# Substitutions in a nanobody designed against a YbgA family protein

The starting design is a 122-residue nanobody that sits against a largely helical surface of a YbgA family protein from an Erysipelotrichaceae bacterium. All structures and binding changes described here are computed rather than measured.

Target sequence: MAIKEEALILSLEKKWAELKYEILEKDPAIYQKIRTLLKDKAHPDEDKFNTLILEALSQEDQAGRQLNALHHVWGYFKNIATQEEKAEFEHKLHLWDLHQIKLIELKQVLYTLALKYKVDYLLNSSYFKNQI

Starting design: QVQLQESGGGLVQAGGSLRLSCAASGTIDNILATGWYRQAPGKEREFVATIAFNGKLRYADSVKGRFTISRDNAKNTVYLQMNSLKPEDTAVYYCAVFRLLGGSLIRRRRYWGQGTQVTVSS

Computed backbone of the complex, before any changes:
Amino acid sequence: MAIKEEALILSLEKKWAELKYEILEKDPAIYQKIRTLLKDKAHPDEDKFNTLILEALSQEDQAGRQLNALHHVWGYFKNIATQEEKAEFEHKLHLWDLHQIKLIELKQVLYTLALKYKVDYLLNSSYFKNQI
Amino acid sequence: QVQLQESGGGLVQAGGSLRLSCAASGTIDNILATGWYRQAPGKEREFVATIAFNGKLRYADSVKGRFTISRDNAKNTVYLQMNSLKPEDTAVYYCAVFRLLGGSLIRRRRYWGQGTQVTVSS
């Protein structure tokens, strides 16, 4: 009983770690709801977790939400990136804002940094694993 | 595989109405959302409307109040009712289905129909 609930909450937390930046990109309000849901370690609710994930993933992209998620991911690098790496991210961000490159090109800059700096949390994130 | 067949396009005068249909067949489980997109000549494909698995609706600002998306689950068909049509609505309209693969929350794919032409004359 308690062992099953402990295993379930750990499983949900692992799934959340993989999904959270993609969910933040899709819907910041659902992101917060899931964070609140997972605070209750004693009463894991897998059905509600899955439903919230699916609701966020079903939504169409919004540029402001995409920008917010980009900045959160960039936060992993802002204190360790070189001046050249910061300049490249800022340049690509500017080009994306002007609609001159696709979001995937900008995400590639961040993924390259995650590889260089060995940020395993980001390397395992669905944020970089496009399903389309 | 998901097969999508659009119908209902055509020529209509400004101010008129059309109703598009998108019939889905094949492997139609685990659909997260079905929607309509459009592409005018020389432009990128743009979002028009979606209906999510839980019934939530979304519309592009340019069509709000004029277009209505709906779903008939018994027929596996999604509709786009287009009222008060304008010449700028002229485009090829594509149905798209966004589907989970293999029961995974992570693996997803979007499937497209062949498109149906909508022409709105002034």

Numbering is sequential along each chain and follows no antibody scheme. The interface centres on the target helix bearing Leu54 and Leu57, around which gather binder Leu32 in CDR1, Phe53 in CDR2, and Leu100 and Leu105 in CDR3. Binder Ile106 reaches target Glu18 and Leu19, while binder Arg108 and Lys56 form salt bridges with target Glu22 and Glu55, respectively. From the binder's framework, Tyr37 and Phe47 meet target Glu60.

Each candidate is built from, and compared with, the best design so far, called the template.

## Tyrosine in place of Phe53

Binder Phe53 rests against target Leu54 and Glu55. Putting tyrosine in its place should make binding weaker. The candidate has no reliable pose, so its contacts are unknown, but the added hydroxyl may be costly to bury against the helix. The starting design remains the template.

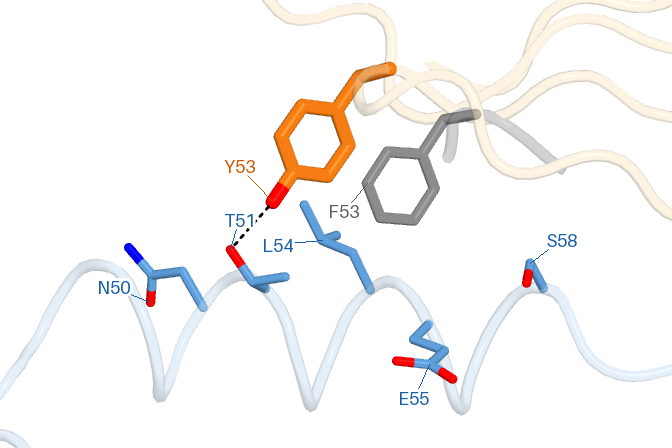
Tyrosine (orange) in place of binder Phe53 (gray), with target residues including Leu54 and Glu55 in blue. Throughout, dashed lines are the polar contacts of just the one model drawn; the text counts only contacts that most of the models share.

## Leucine in place of Phe53 and methionine in place of Leu100

Both original binder residues touch target Leu54, and Phe53 also meets target Glu55. Where leucine and methionine replace them, predicted affinity drops sharply. The complex cannot be modelled with confidence. Reshaping two neighbours of the same leucine may spoil the hydrophobic fit, though this candidate alone cannot apportion the loss. Neither substitution is kept.

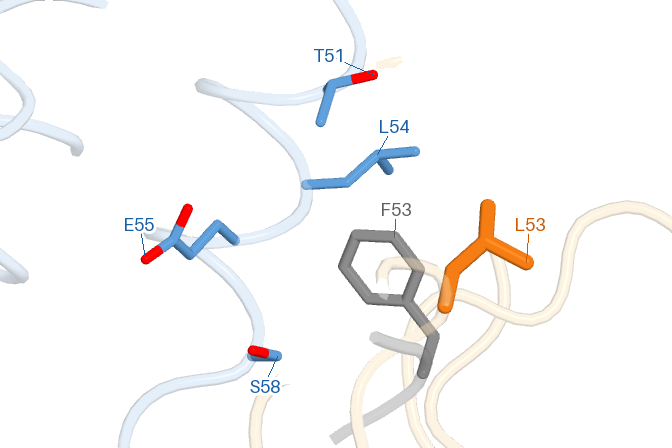
Leucine in place of binder Phe53, with target Thr51, Leu54, Glu55 and Ser58.

## Histidine in place of Arg107

Binder Arg107, in CDR3, has no lasting contact with the target. With histidine in its place, predicted binding is essentially unaffected. The histidine just grazes target Asn130, and binder Leu105 gains a contact with target Leu19. The position seems peripheral, with little need for a positive charge. The template keeps its arginine.

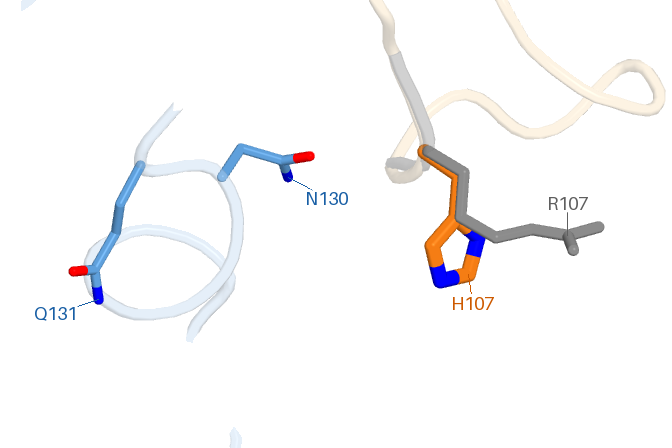
Histidine in place of binder Arg107, with target Asn130 and Gln131.

## Methionine in place of Arg108

The adjacent binder residue, Arg108, pairs with target Glu22 and lies against target Leu57. The binder with methionine here is predicted to underperform the template by a wide margin. No dependable pose emerges. Methionine can mimic the hydrocarbon stem of arginine but lacks its charge, so loss of the salt bridge is a likely cause. The substitution is dropped.

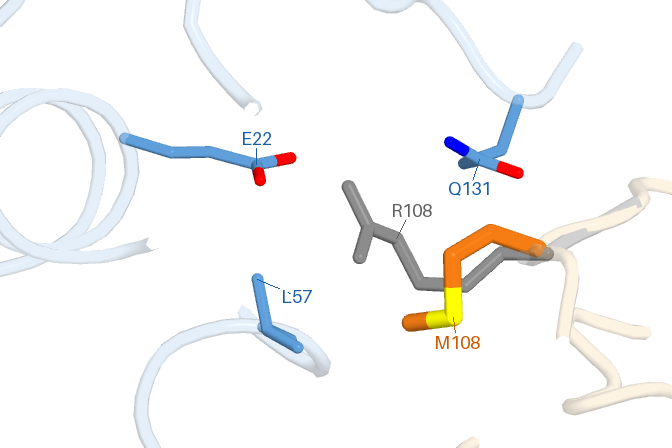
Methionine in place of binder Arg108, laid onto the template's pose, with target Glu22 and Leu57.

## Leucine in place of Arg108

Leucine offers a branched alternative to binder Arg108, between target Glu22 and Leu57. Applied to the template, it yields a much looser predicted binder, again of uncertain placement. The similar losses with two nonpolar residues suggest that hydrophobic contact cannot make up for the charge pairing. Arginine stays.

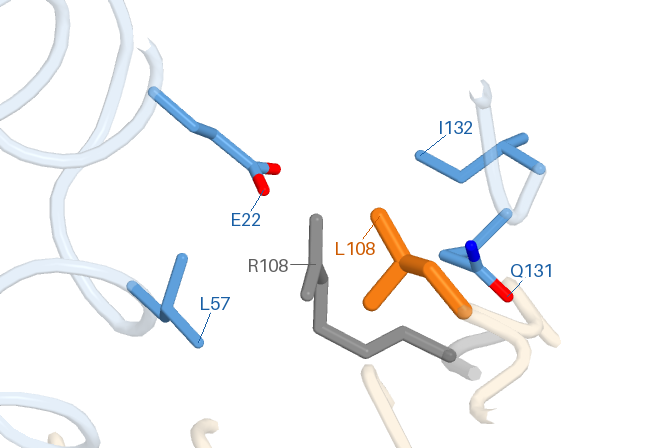
Leucine in place of binder Arg108, laid onto the template's pose, with target Glu22 and Leu57.

## Leucine in place of Phe53

Here the binder is modified only through leucine in place of Phe53, the ring lying on target Leu54 and Glu55, and its computed affinity falls. The pose is unresolved, but leucine may cover the helix less well than a flat ring. The loss is milder than when methionine also replaces binder Leu100, suggesting that the methionine adds harm in that pairing. The template is unchanged.

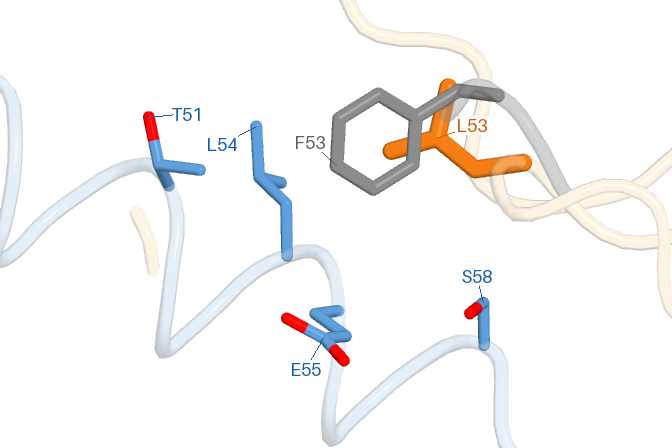
Leucine in place of binder Phe53, with target Thr51, Leu54, Glu55 and Ser58.

## Tyrosine in place of Phe53 and lysine in place of Arg107

This candidate alters binder Phe53, which touches target Leu54 and Glu55, and binder Arg107, which has no steady partner. Introducing tyrosine and lysine together should weaken binding. No trustworthy contacts can be read, but the outcome resembles that of tyrosine alone, so lysine appears to offer no rescue. Neither is carried forward.

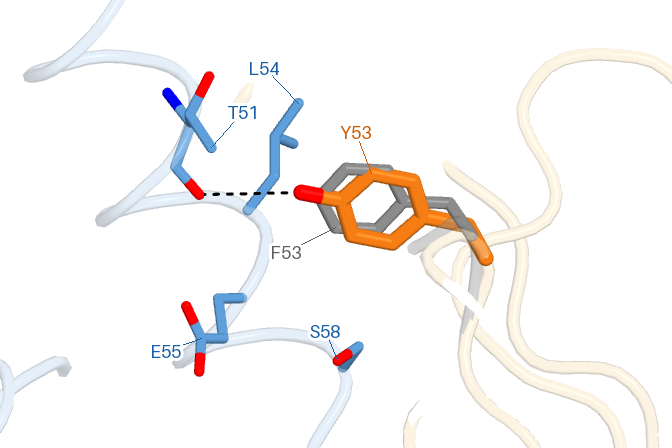
Tyrosine in place of binder Phe53, with target Thr51, Leu54, Glu55 and Ser58.

## Valine in place of Leu32

Binder Leu32, in CDR1, touches target Leu54, Leu57 and Ser58. Where valine takes its place, predicted affinity climbs steeply.

Valine keeps target Leu57 and Ser58 but no longer reaches Leu54. In CDR3, binder Phe98 now meets target Leu57, and binder Leu105 exchanges target Leu54 for Phe49 and Asn50. The shorter side chain may relieve crowding and let the neighbouring loop settle along the helix. This candidate becomes the template.

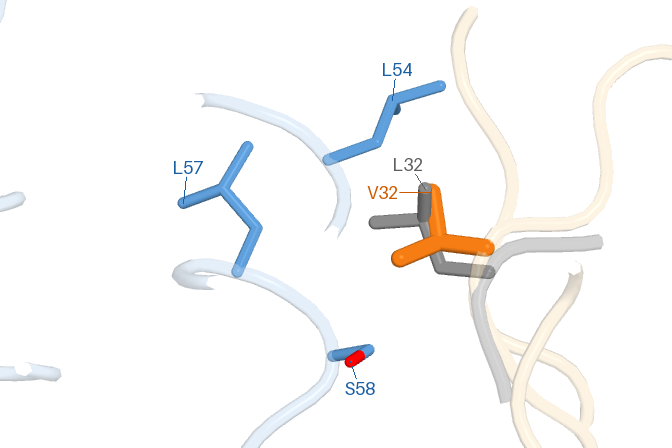
Valine in place of binder Leu32, with target Leu54, Leu57 and Ser58.

## Glycine in place of Ile106

Binder Ile106, in CDR3, leans on target Glu18 and Leu19. With glycine in its place, predicted binding suffers badly, and the binder's position becomes uncertain. Glycine removes the hydrophobic side chain and makes the backbone more flexible, either of which could unsettle the loop. Isoleucine is retained.

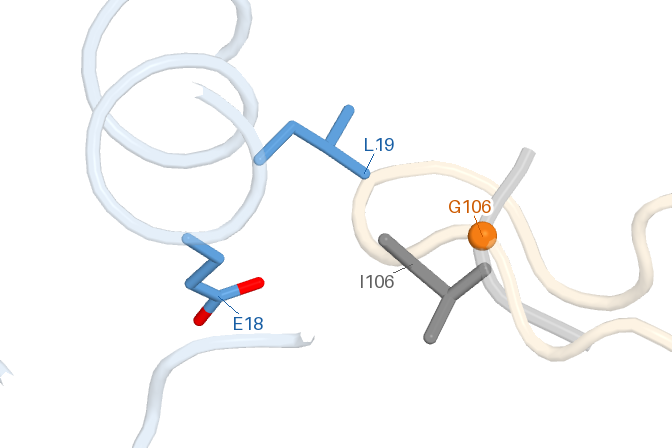
Glycine in place of binder Ile106, with target Glu18 and Leu19.

## Serine in place of Phe53

In the current template, binder Phe53 spans target Thr51, Leu54 and Glu55. The binder with serine here is expected to fall far short of the template. No reliable complex is obtained, but a small polar residue presumably leaves bare the surface that the ring covers. The substitution is set aside.

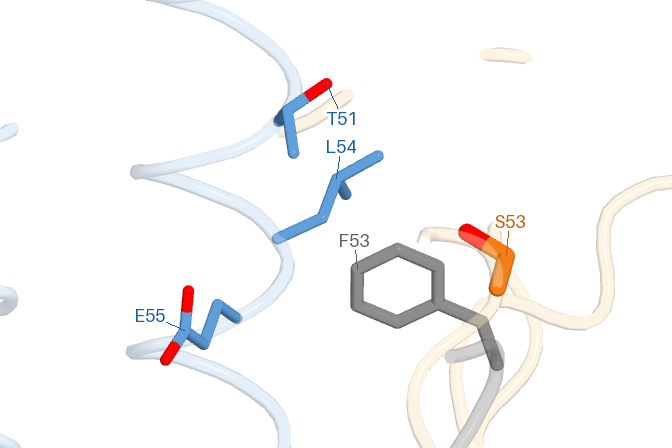
Serine in place of binder Phe53, with target Thr51, Leu54 and Glu55.

## Glutamate in place of Phe53

Glutamate brings a negative charge to where binder Phe53 meets target Thr51, Leu54 and Glu55. It yields a far looser predicted binder with no well-defined pose. Besides giving up the ring, it would probably set a carboxylate beside a nonpolar leucine and a like-charged glutamate on the target. The template keeps phenylalanine.

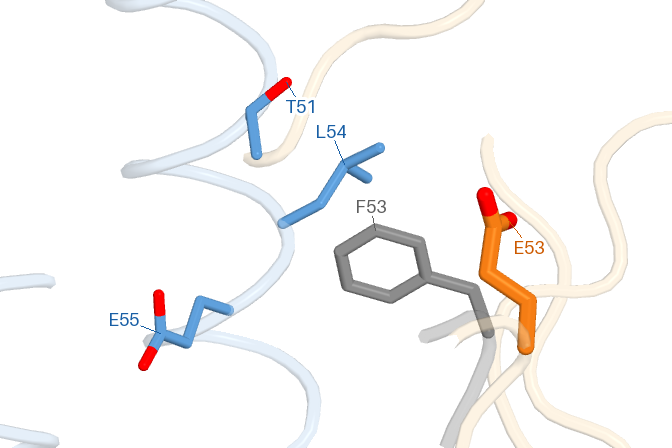
Glutamate in place of binder Phe53, laid onto the template's pose, with target Thr51, Leu54 and Glu55.

## Tyrosine in place of Phe98

Binder Phe98, in CDR3, rests on target Leu57. The binder is modified through tyrosine at this position, and its computed affinity rises.

The ring still touches target Leu57. Elsewhere, binder Leu105 regains target Leu54, while a salt bridge between binder Glu44 and target Lys102 is lost. The hydroxyl makes no evident hydrogen bond to the target, so the contacts do not clearly explain the gain. Tyr98 joins Val32 in the template.

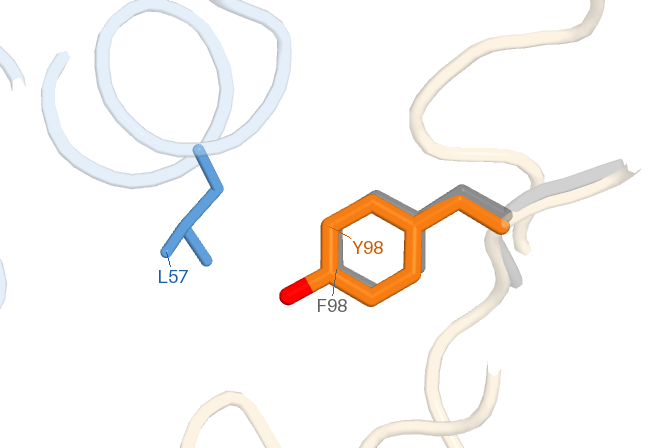
Tyrosine in place of binder Phe98, with target Leu57.

## Valine in place of Ala33 and lysine in place of Arg99

Binder Ala33, in CDR1, touches target Ser58, whereas binder Arg99, in CDR3, has no persistent partner on the target. Adding both substitutions should make binding tighter.

Valine keeps the contact with target Ser58, and lysine, like arginine, makes no steady contact. The larger valine may fill the space beside the helix more completely, but neither substitution is tested alone, so the gain belongs to the pair. Both enter the template.

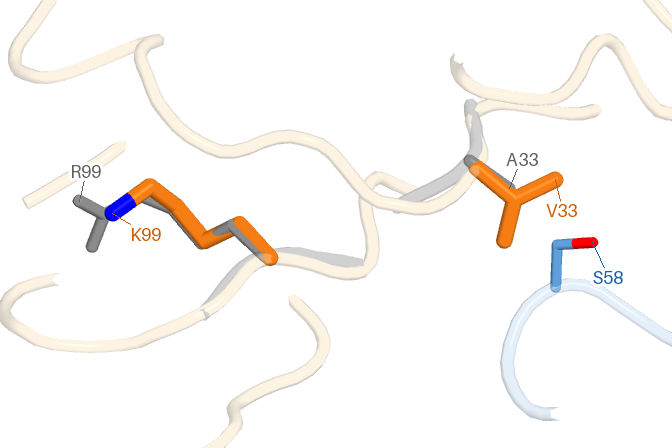
Valine in place of binder Ala33 and lysine in place of binder Arg99, with target Ser58.

## Threonine in place of Arg58 and serine in place of Tyr98

Binder Arg58, in CDR2, hydrogen-bonds to target Ser58 and lies against target Gln59, while binder Tyr98 covers target Leu57. Where threonine and serine replace them, predicted affinity declines.

Neither new residue holds a contact with the target. Binder Phe53 also loses target Thr51 and binder Leu105 loses target Phe49, although binder Thr50 gains target Glu60. Both replacements are probably too short to reach the former partners, but their effects cannot be separated. The template stands.

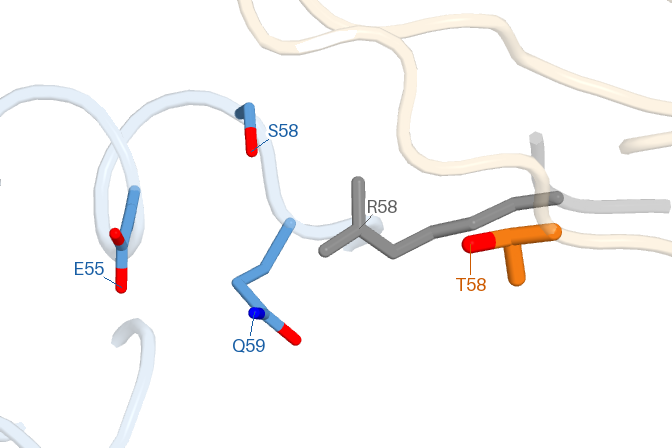
Threonine in place of binder Arg58, with target Glu55, Ser58 and Gln59.

## Tryptophan in place of Leu105

Binder Leu105, in CDR3, nestles among target Phe49, Asn50, Ile53 and Leu54. With tryptophan in its place, predicted binding suffers greatly.

Tryptophan touches target Leu19, Asn50, Ile53, Leu54 and Leu57, and hydrogen-bonds to the asparagine. Binder Val33 gains target Leu54, binder Arg58 presses against target Ser58, and binder Lys56 forms a salt bridge with target Glu55. However, binder Val32 loses target Leu57, and both CDR1 valines lose target Ser58. The bulky ring may shift CDR1 out of its seat, at a cost the new contacts do not repay. Leucine is kept.

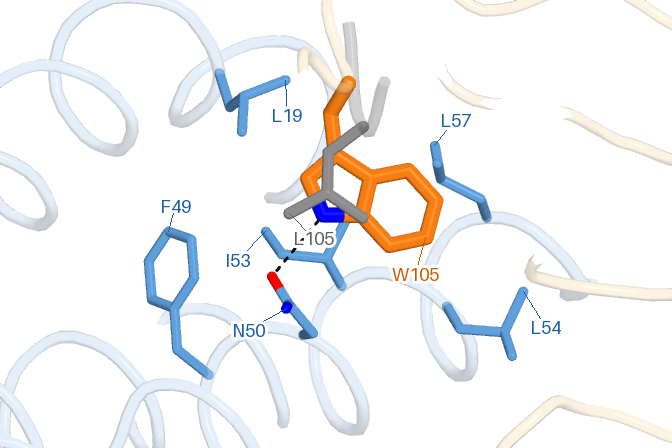
Tryptophan in place of binder Leu105, with target Leu19, Phe49, Asn50, Ile53, Leu54 and Leu57.

## The final design and what the target favors

The best design carries valine in place of both Leu32 and Ala33, tyrosine in place of Phe98 and lysine in place of Arg99. It is predicted to bind far better than the starting design, through a confidently modelled interface.

Final design: QVQLQESGGGLVQAGGSLRLSCAASGTIDNIVVTGWYRQAPGKEREFVATIAFNGKLRYADSVKGRFTISRDNAKNTVYLQMNSLKPEDTAVYYCAVYKLLGGSLIRRRRYWGQGTQVTVSS

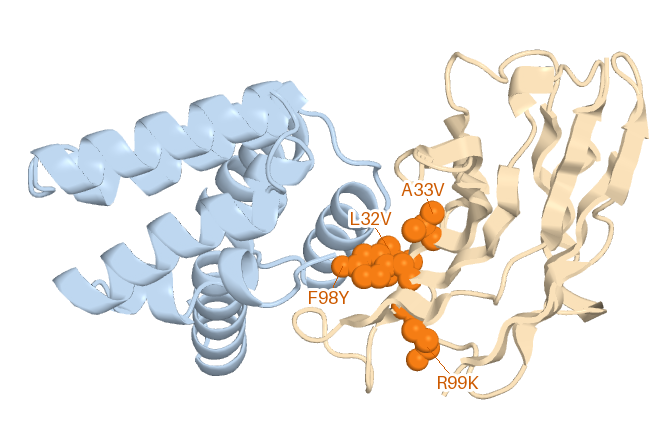
The final complex, with the target in pale blue, the binder in pale orange and the side chains that differ from the start as orange spheres.

The predictions favor closely fitted hydrophobic cover over the target helix from Phe49 to Ser58. On the binder, this means a compact valine at position 32, phenylalanine at 53, tyrosine at 98 and leucines at 100 and 105, with Val33 and Lys99 supported only as a pair. Nearby, they favor binder Ile106 against target Glu18 and Leu19, and the positive charge of binder Arg108 opposite target Glu22. Binder Arg58 hydrogen-bonds to target Ser58, and binder Tyr37 and Phe47 hold target Glu60, though their individual contributions are untested.

The predictions disfavor tyrosine, leucine, serine or glutamate at binder position 53, nonpolar residues at 108, glycine at 106, and shortening 58 and 98 together. They also disfavor the bulk of tryptophan at 105, where fit appears to matter more than added contact.